Biochemist: The target is a head decoration protein from Pseudomonadota, possibly just one domain of it: MNIQREPMHAGEFLLSEGAGTISREAINVSAGPALEPGQILGLVTSTGEFAPYNPTAEDGSENAQAILFGPLSTSDIVRRGRAVVRLAEVSEAHLTGLDLAAEKALAAHNVIVR

The starting binder is an antibody Fv: VH: QVQLQQPGSELVRPGASVKLSCKASGYTVPHYVLHWVKQRPGQGLEWIGNIYFSSGKTNYNEKFKRKATLTVDTSSNTAYMELSSLTSEDSAVYFCTVEIGLYWGQGTSVTVSS VL: DVVMTQTPLSLPVSLGDQASISCRSSQSLLESNGNIKLHWYLQKPGQSPKLLIYKVSNRASGVPDRFSGSGSGTDFTLKISRVEAEDLGVYFCSQNLNGTGTFGGGTKLEIK

Here is the predicted structure of the unmutated complex.
């Protein structure tokens, strides 16, 4: 008997957010493999692109700053996306890459992990 | 999967220079930061400096600023450290490391001998 | 430059003991975003260092849960709840404030 996992839908991690569009931003995401909604992201300071949060990096992506809102396909070039960057409550169970440091960093932007 | 390859040993004369290499494989992110670390026999770790692969930007420990010169060749994914005006105090193992020490080279043992 | 001071320099133990290693920095390691880039490494004889704990309290992949890190500001601690033979070696802390790094002087964990 095969069990199939439904892919994450856009915003499935999101429990609440600010009124209007205050919580979300359009972002550029580095080239790379496909990413699902709920991927924690950090900002690569040299390029201004977001990349998957990597706690052992030293390029800026070691600082969790955002959560990917919708899916992104694999790409060899920079990708345009949207992310939750402030003033939101999010579900721990639906986040990719969460650790204690990321939770603290997100809280500094009033992105509260529940 | 990520590997940092360093030559095993170098034998050099006092007053000469040596250029040590650290070749990264399996690690394709162009904006990583590579650190060089010195360890004399039976002693602790000394941070020498780092270099950003994407820009060639360097930061040096003040103690090594006139001793070490760090460069990168992005086409071969190789970092270099040149040590100048060698003395017996420079006899040590020199490591390279990325990702805040998640990955380390095996170290190059430099022996300064007349 | 940030100075990192480790105590003790040598920590003799029996297998199964709890061990505690202190690391102090000459200035606060707290960044404006709330991160503290304080890391712990183990180096066994003849080997490269191995990352154990990153950002104060996060275990690196494959590190047993008997290792834990804690602390804030300038005072940090690595604890080993039950020392095993594979844990013997020299432990280093490091900091990475503002893109530069320094190491503590090391603590040798050895059998009594």
């Amino acid at each position: 008997m095969n069990i199939q996992r439904e892919p994450m839908h856009a915003g499935e991690f999101l429990l609440s957010e600010g009124a209007g569009t205050i919580s979300r931003e359009a972002i550029n995401v580095s080239a790379g493999p496909a990413l699902e909604p709920g991927q924690i992201l950090g900002l690569v300071t040299s390029t201004g692109e977001f990349a998957p949060y990597n706690p052992t990096a030293e390029d800026g992506s070691e600082n969790a700053q955002a959560i990917l809102f919708g899916p992104l396909s694999t790409s060899d070039i920079v990708r345009r996306g949207r992310a939750v960057v402030r003033l939101a409550e999010v579900s721990e169970a639906h986040l990719t890459g969460l650790d204690l440091a990321a939770e603290k960093a997100l809280a500094a932007h009033n992105v509260i992990v529940r | 999967q990520v590997q940092l390859q360093q030559p095993g040993s170098e034998l050099v004369r006092p007053g000469a220079s040596v250029k040590l290499s650290c070749k990264a494989s399996g690690y394709t992110v162009p904006h990583y930061v590579l650190h060089w670390v010195k360890q004399r026999p039976g002693q602790g770790l000394e941070w020498i400096g780092n270099i950003y692969f994407s820009s060639g930007k360097t930061n040096y420990n003040e103690k090594f600023k006139r001793k070490a010169t760090l460069t990168v060749d992005t086409s071969s994914n190789t970092a270099y450290m040149e040590l100048s005006s060698l003395t017996s105090e420079d006899s040590a193992v020199y490591f390279c490391t990325v990702e805040i020490g998640l990955y380390w080279g095996q170290g190059t043992s430099v022996t300064v001998s007349s | 430059d940030v100075v990192m001071t480790q105590t003790p320099l040598s920590l003799p133990v029996s297998l199964g003991d709890q061990a505690s290693i202190s690391c102090r920095s000459s200035q606060s390691l707290l960044e404006s975003n709330g991160n503290i880039k304080l890391h712990w490494y183990l180096q066994k004889p003849g080997q490269s260092p191995k990352l154990l704990i990153y950002k104060v309290s996060n275990r690196a992949s494959g590190v047993p849960d008997r290792f834990s890190g804690s602390g804030s500001g300038t005072d940090f601690t690595l604890k080993i709840s039950r020392v095993e033979a594979e844990d013997l070696g020299v432990y280093f802390c490091s900091q990475n404030l503002n893109g530069t790094g320094t190491f503590g002087g090391g603590t040798k964990l050895e059998i009594k």

With its heavy chain (HC) and light chain (LC) each numbered sequentially, how does it sit?

Structural biologist: All structures and binding effects here are computed estimates, untested by experiment. The Fv sits mainly on a polar, acidic loop. HC E99 hydrogen-bonds to target N54 and T56, while HC V33, H35 and I100 surround target E58, and HC H31 rests against target V44 and D59. LC Y54 lies against target P55, LC K37 forms a salt bridge with target E62, and LC N33 and N35 bond to target N63.

Biochemist: What happens with HC E99D and LC N35K?

Structural biologist: Predicted affinity is higher, and this becomes the reference, the design we build on and compare against. In CDR-H3, the shorter aspartate keeps the hydrogen bond to target N54 but loses that to T56. The CDR-L1 lysine still bonds to target N63, and its charge may suit the acidic surroundings. The pose shifts, adding bonds to target S30 and P55 while losing the E62 salt bridge. Neither swap can take sole credit.

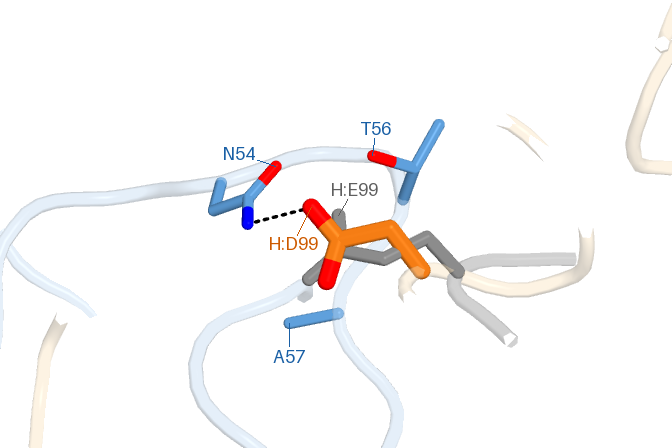
HC E99D, old side chain gray and new orange, with target N54, T56 and A57 in blue. Throughout, dashed lines are the polar contacts of just the one model drawn; some don't hold up in repeat predictions, and the text doesn't count them.

Biochemist: And HC D99K with HC L102A?

Structural biologist: That scores far below the reference, with no reliable placement on the target. Reversing the charge probably disrupts the aspartate's fit with target N54 and T56, though the leucine that grazed T56 is also gone.

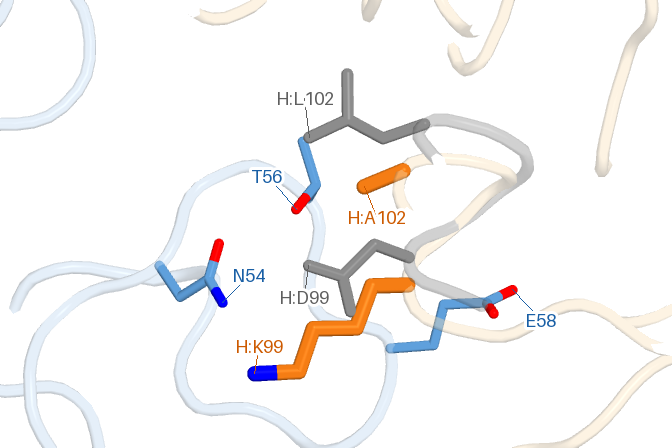
HC D99K and L102A beside target N54, T56 and E58.

Biochemist: How about HC Y32F, HC D99N and LC K35N?

Structural biologist: They are predicted to weaken binding. HC N99 still touches target T56 but loses the N54 bond, suggesting that an amide cannot replace the carboxylate. LC N35 keeps the bond to target N63 in a shifted pose, and neither ring at HC 32 makes steady contact.

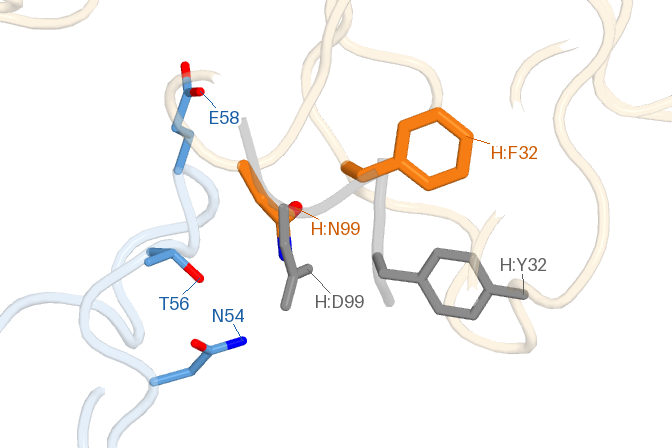
HC D99N and Y32F with target N54, T56 and E58.

Biochemist: What do LC K35M and LC Y54E do?

Structural biologist: They are computed to be strongly unfavorable, and the pose is uncertain. Methionine lacks lysine's donor for target N63, while glutamate replaces a framework ring lying over target P55 and T56 with a negative charge. Either could be responsible.

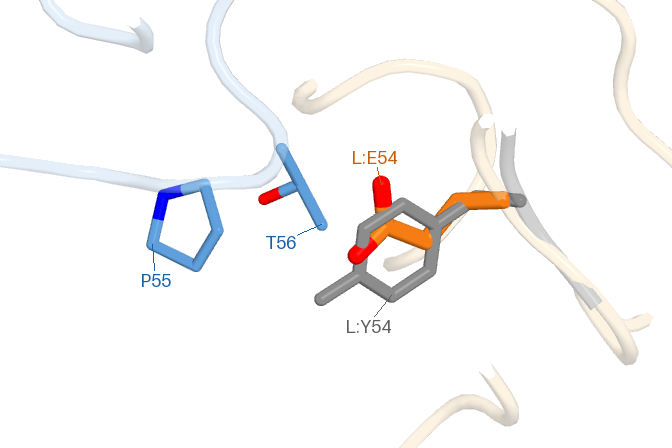
LC Y54E beside target P55 and T56.

Biochemist: And HC V33A, HC D99F and LC L97M?

Structural biologist: Predicted affinity is much lower. Phenylalanine contacts target T56 but cannot hydrogen-bond to N54. Alanine hardly reaches target E58, where valine sat snugly, and methionine loses leucine's faint contact there. Both bonding and packing appear to suffer.

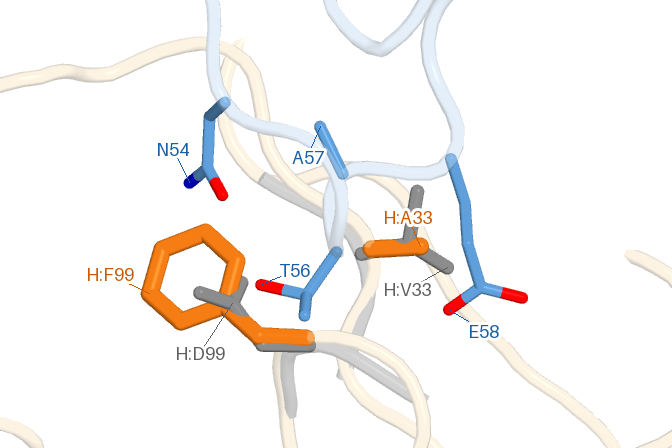
HC D99F and V33A with target N54, T56 and E58.

Biochemist: What about HC H35W, HC Y52F and LC Y54L?

Structural biologist: The variant scores far below the reference and has no dependable pose. Bulky tryptophan may disrupt histidine's bond to target E58, and leucine removes the ring over target P55 and T56. HC Y52 only skimmed target E58.

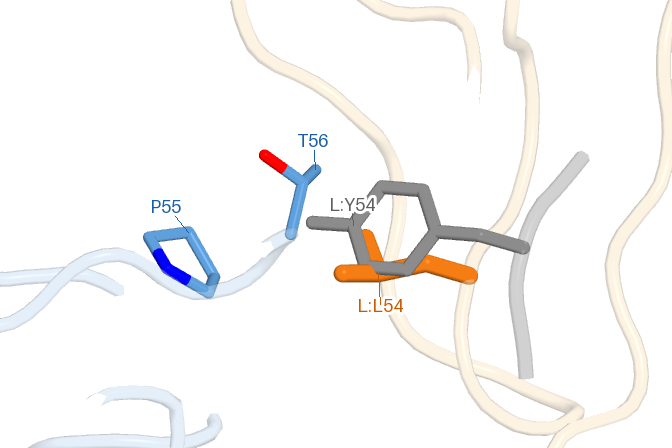
LC Y54L beside target P55 and T56.

Biochemist: How do HC P30W, D99Y and I100N fare?

Structural biologist: They are predicted to impair binding severely, leaving the new contacts unclear. Proline had no steady contact, so I suspect the CDR-H3 swaps, which replace the aspartate bonded to target N54 and the isoleucine against T56 and E58.

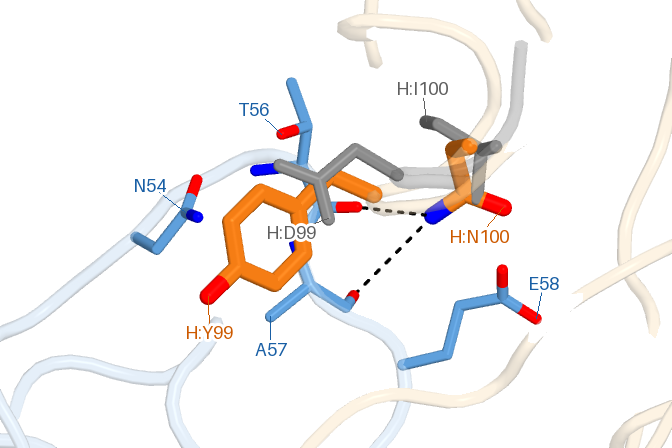
HC D99Y and I100N with target N54, T56 and E58.

Biochemist: And HC H31R with HC I100T?

Structural biologist: The pair is predicted to strengthen binding and is carried into the reference. Arginine in CDR-H1 trades histidine's bond to target S30 for a salt bridge with D59, staying against V44. Threonine, branched like isoleucine but polar, bonds to the backbone of target T56, while its own backbone bonds to T56 and E58. HC Y27 also settles onto target A31, G32 and P33. Both swaps plausibly suit this polar surface.

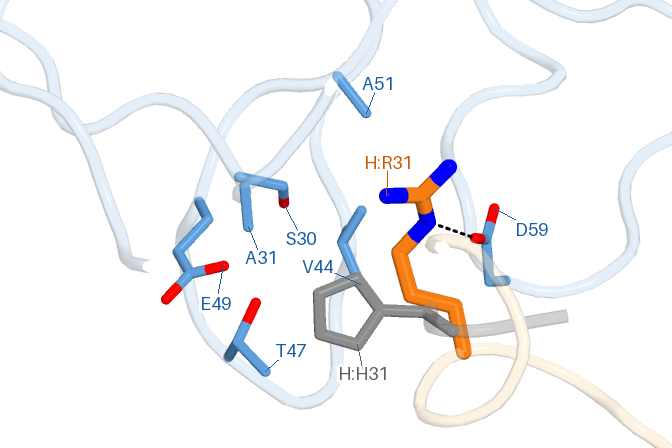
HC H31R with target S30, V44 and D59.

Biochemist: What of HC R31H, D99E and T100I?

Structural biologist: Restoring the starting HC is computed to be unfavorable. Glutamate bonds to target N54 and T56, but the D59 salt bridge, threonine's bonds to T56 and the HC Y27 packing all go, apparently outweighing that.

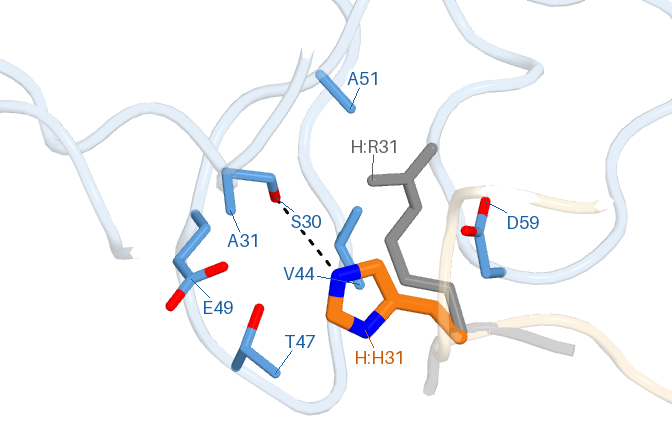
HC R31H with target S30, V44 and D59.

Biochemist: And HC R31K, HC D99L and LC Y54S?

Structural biologist: Predicted affinity is far lower, without a trustworthy pose. Lysine preserves the charge facing target D59, so likelier causes are leucine's inability to bond to target N54 and serine's scant coverage of P55 and T56.

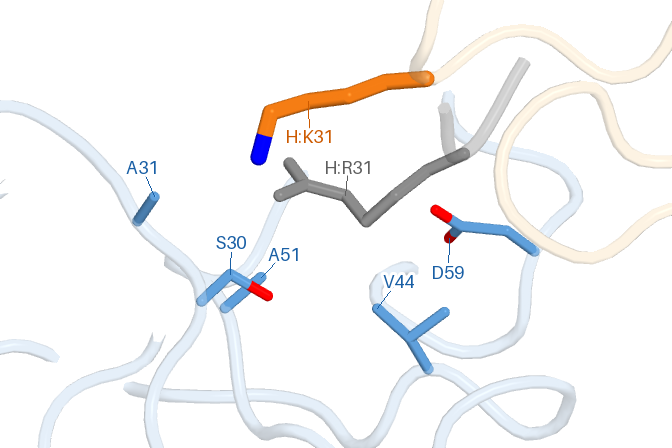
HC R31K near target V44 and D59.

Biochemist: What comes of HC R31I with LC Y54L?

Structural biologist: It scores far below the reference. Leucine still contacts target P55 and T56, but isoleucine loses arginine's hold on target V44 and D59. The pose shifts and HC Y27 loses its packing. That points toward CDR-H1, without clearing the LC swap.

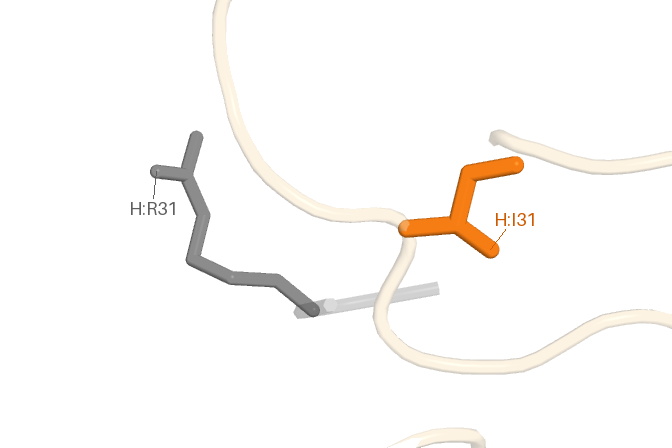
HC R31I, with the old binder laid onto the new pose and no target residue close enough to draw.

Biochemist: How about HC R31H and HC F53L?

Structural biologist: They are predicted to weaken binding. Histidine stays against target V44 and D59, with a hydrogen bond replacing the salt bridge, and HC Y27 loses a bond to target D76. Those changes may explain it, since HC 53, in CDR-H2, has no steady contact either way.

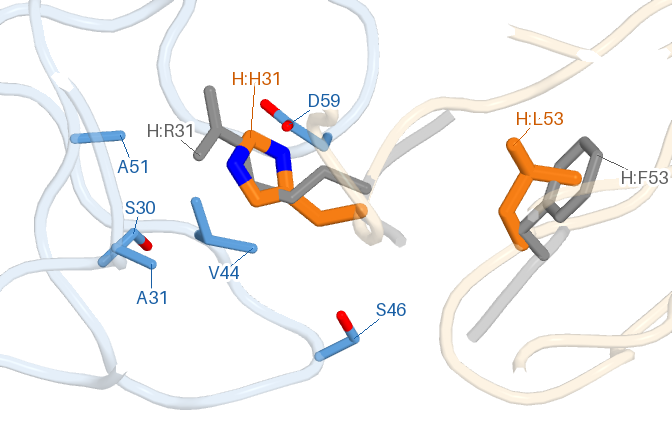
HC R31H and F53L with target V44, S46 and D59.

Biochemist: And HC R31H with LC G101N?

Structural biologist: Predicted affinity is about unchanged, so the reference stays. Histidine bonds to target S30, perhaps offsetting the lost D59 salt bridge and HC Y27 packing. LC 101, in CDR-L3, makes no lasting contact before or after. The salt bridge therefore seems dispensable in some settings.

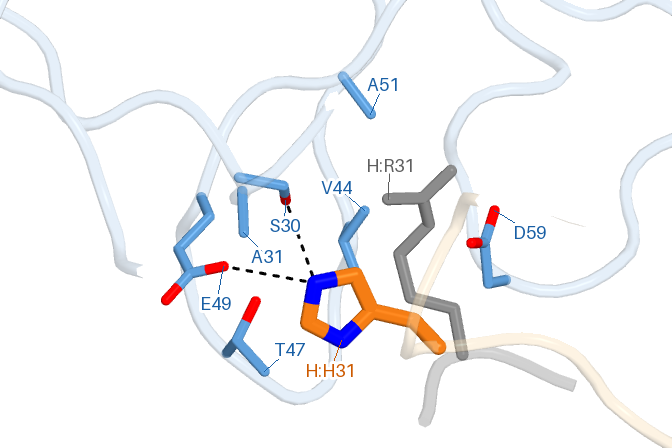
HC R31H beside target S30, V44 and D59.

Biochemist: What do HC V29A, F53L and L102Q do?

Structural biologist: They are computed to be favorable, making this the reference. The contacts don't explain why. HC 29 and 53 have no steady partner, glutamine only brushes target T56 as leucine did, and HC T100 loses its backbone-to-backbone bond with that residue.

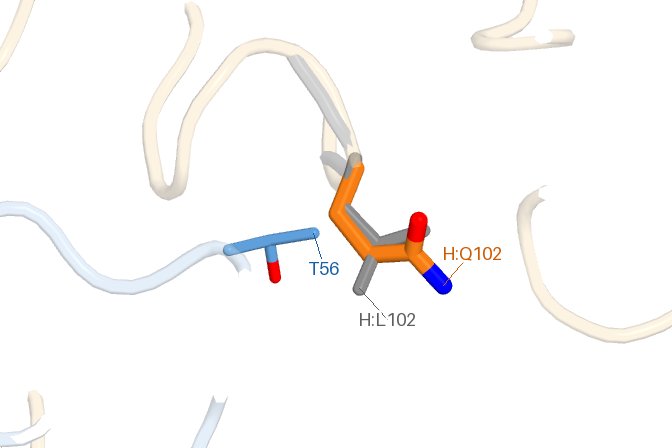
HC L102Q beside target T56.

Biochemist: And HC V33I, HC T100P and LC N96G?

Structural biologist: They are predicted to impair binding greatly, and no clear pose emerges. Proline lacks threonine's hydroxyl and backbone NH, probably breaking its bonds to target T56 and E58. The other swaps also reshape the space around target E58.

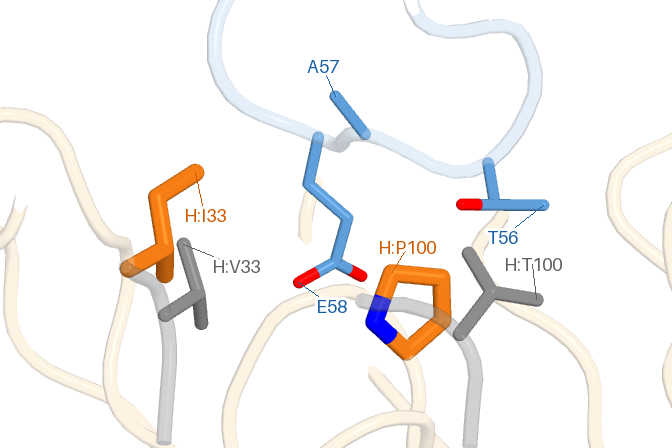
HC T100P and V33I with target T56, A57 and E58.

Biochemist: What about HC H35K and LC K35L?

Structural biologist: The variant scores far below the reference. Lysine gains a salt bridge with target E58 in place of histidine's hydrogen bond, while leucine touches target N63 without bonding. HC Y27 also loses target A31, G32 and D76. Matching charges seems insufficient to offset these losses.

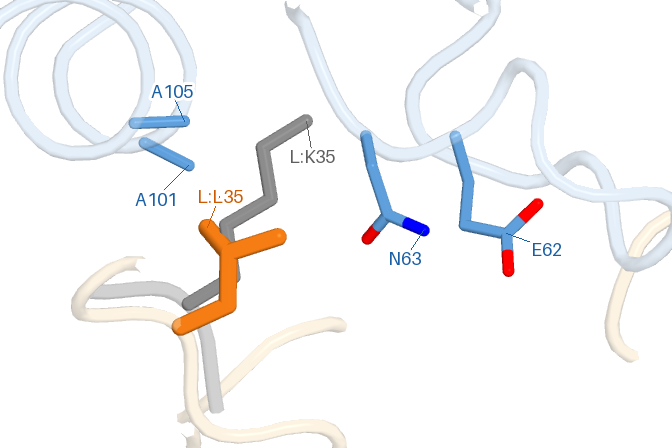
LC K35L near target E62 and N63, with the old binder laid onto the new pose.

Biochemist: How do HC Y27S and D99P fare?

Structural biologist: They are computed to be highly unfavorable, with the pose unresolved. In the reference, HC D99 bonds to target N54, T56 and the A57 backbone, and through its own backbone to E58. Proline is unlikely to sustain that network, and serine lacks the ring covering target A31 through P33.

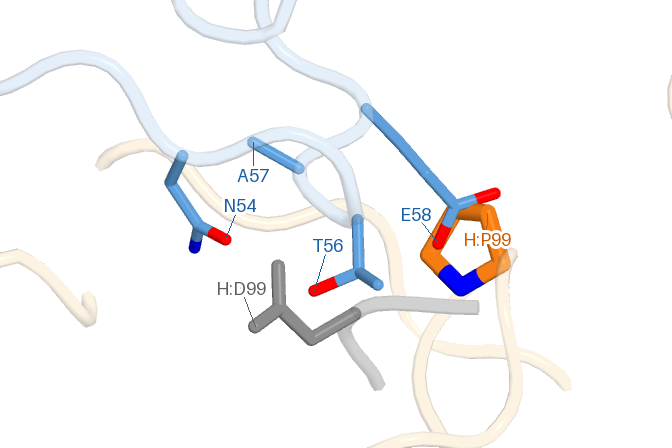
HC D99P laid onto the earlier design's pose, with target N54, T56, A57 and E58.

Biochemist: And HC Y27E with HC R31K?

Structural biologist: Predicted affinity is much lower. Of tyrosine's partners, glutamate retains only target P33, and it may be repelled by D76. Lysine keeps the salt bridge to target D59 but loses V44, so lost packing could matter at both positions.

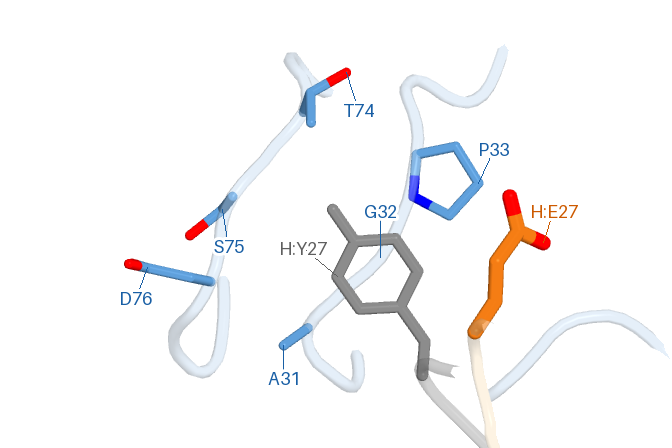
HC Y27E with target A31, G32, P33 and D76.

Biochemist: Which design comes out best overall?

Structural biologist: The one carrying HC V29A, H31R, F53L, E99D, I100T and L102Q with LC N35K. It scores far above the start, with a confidently predicted interface: VH: QVQLQQPGSELVRPGASVKLSCKASGYTAPRYVLHWVKQRPGQGLEWIGNIYLSSGKTNYNEKFKRKATLTVDTSSNTAYMELSSLTSEDSAVYFCTVDTGQYWGQGTSVTVSS VL: DVVMTQTPLSLPVSLGDQASISCRSSQSLLESNGKIKLHWYLQKPGQSPKLLIYKVSNRASGVPDRFSGSGSGTDFTLKISRVEAEDLGVYFCSQNLNGTGTFGGGTKLEIK

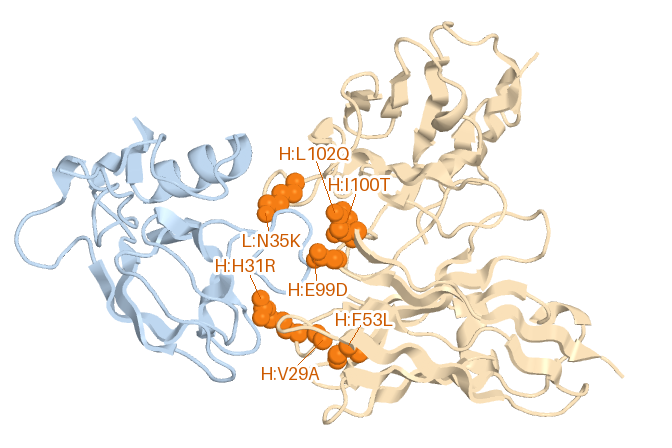
The whole final complex, target pale blue and binder pale orange, with side chains that differ from the start as orange spheres.

Biochemist: So what does this target want from a binder?

Structural biologist: The predictions favor short polar side chains against target N54 through E58: aspartate at HC 99 and threonine at HC 100, with HC V33 and H35 cradling target E58. Around that core they favor aromatic rings, HC Y27 over target A31 through P33 and LC Y54 over target P55 and T56, plus hydrogen-bond donors, LC K35 for target N63 and LC K55 for the target P55 backbone. Arginine at HC 31 suits target V44 and D59, although histidine can sometimes serve.

Because the swaps come in groups, individual preferences remain inferences. Still, the predictions argue against hydrophobic or positive residues at HC 99, proline at HC 99 or 100, and small or acidic replacements for either tyrosine.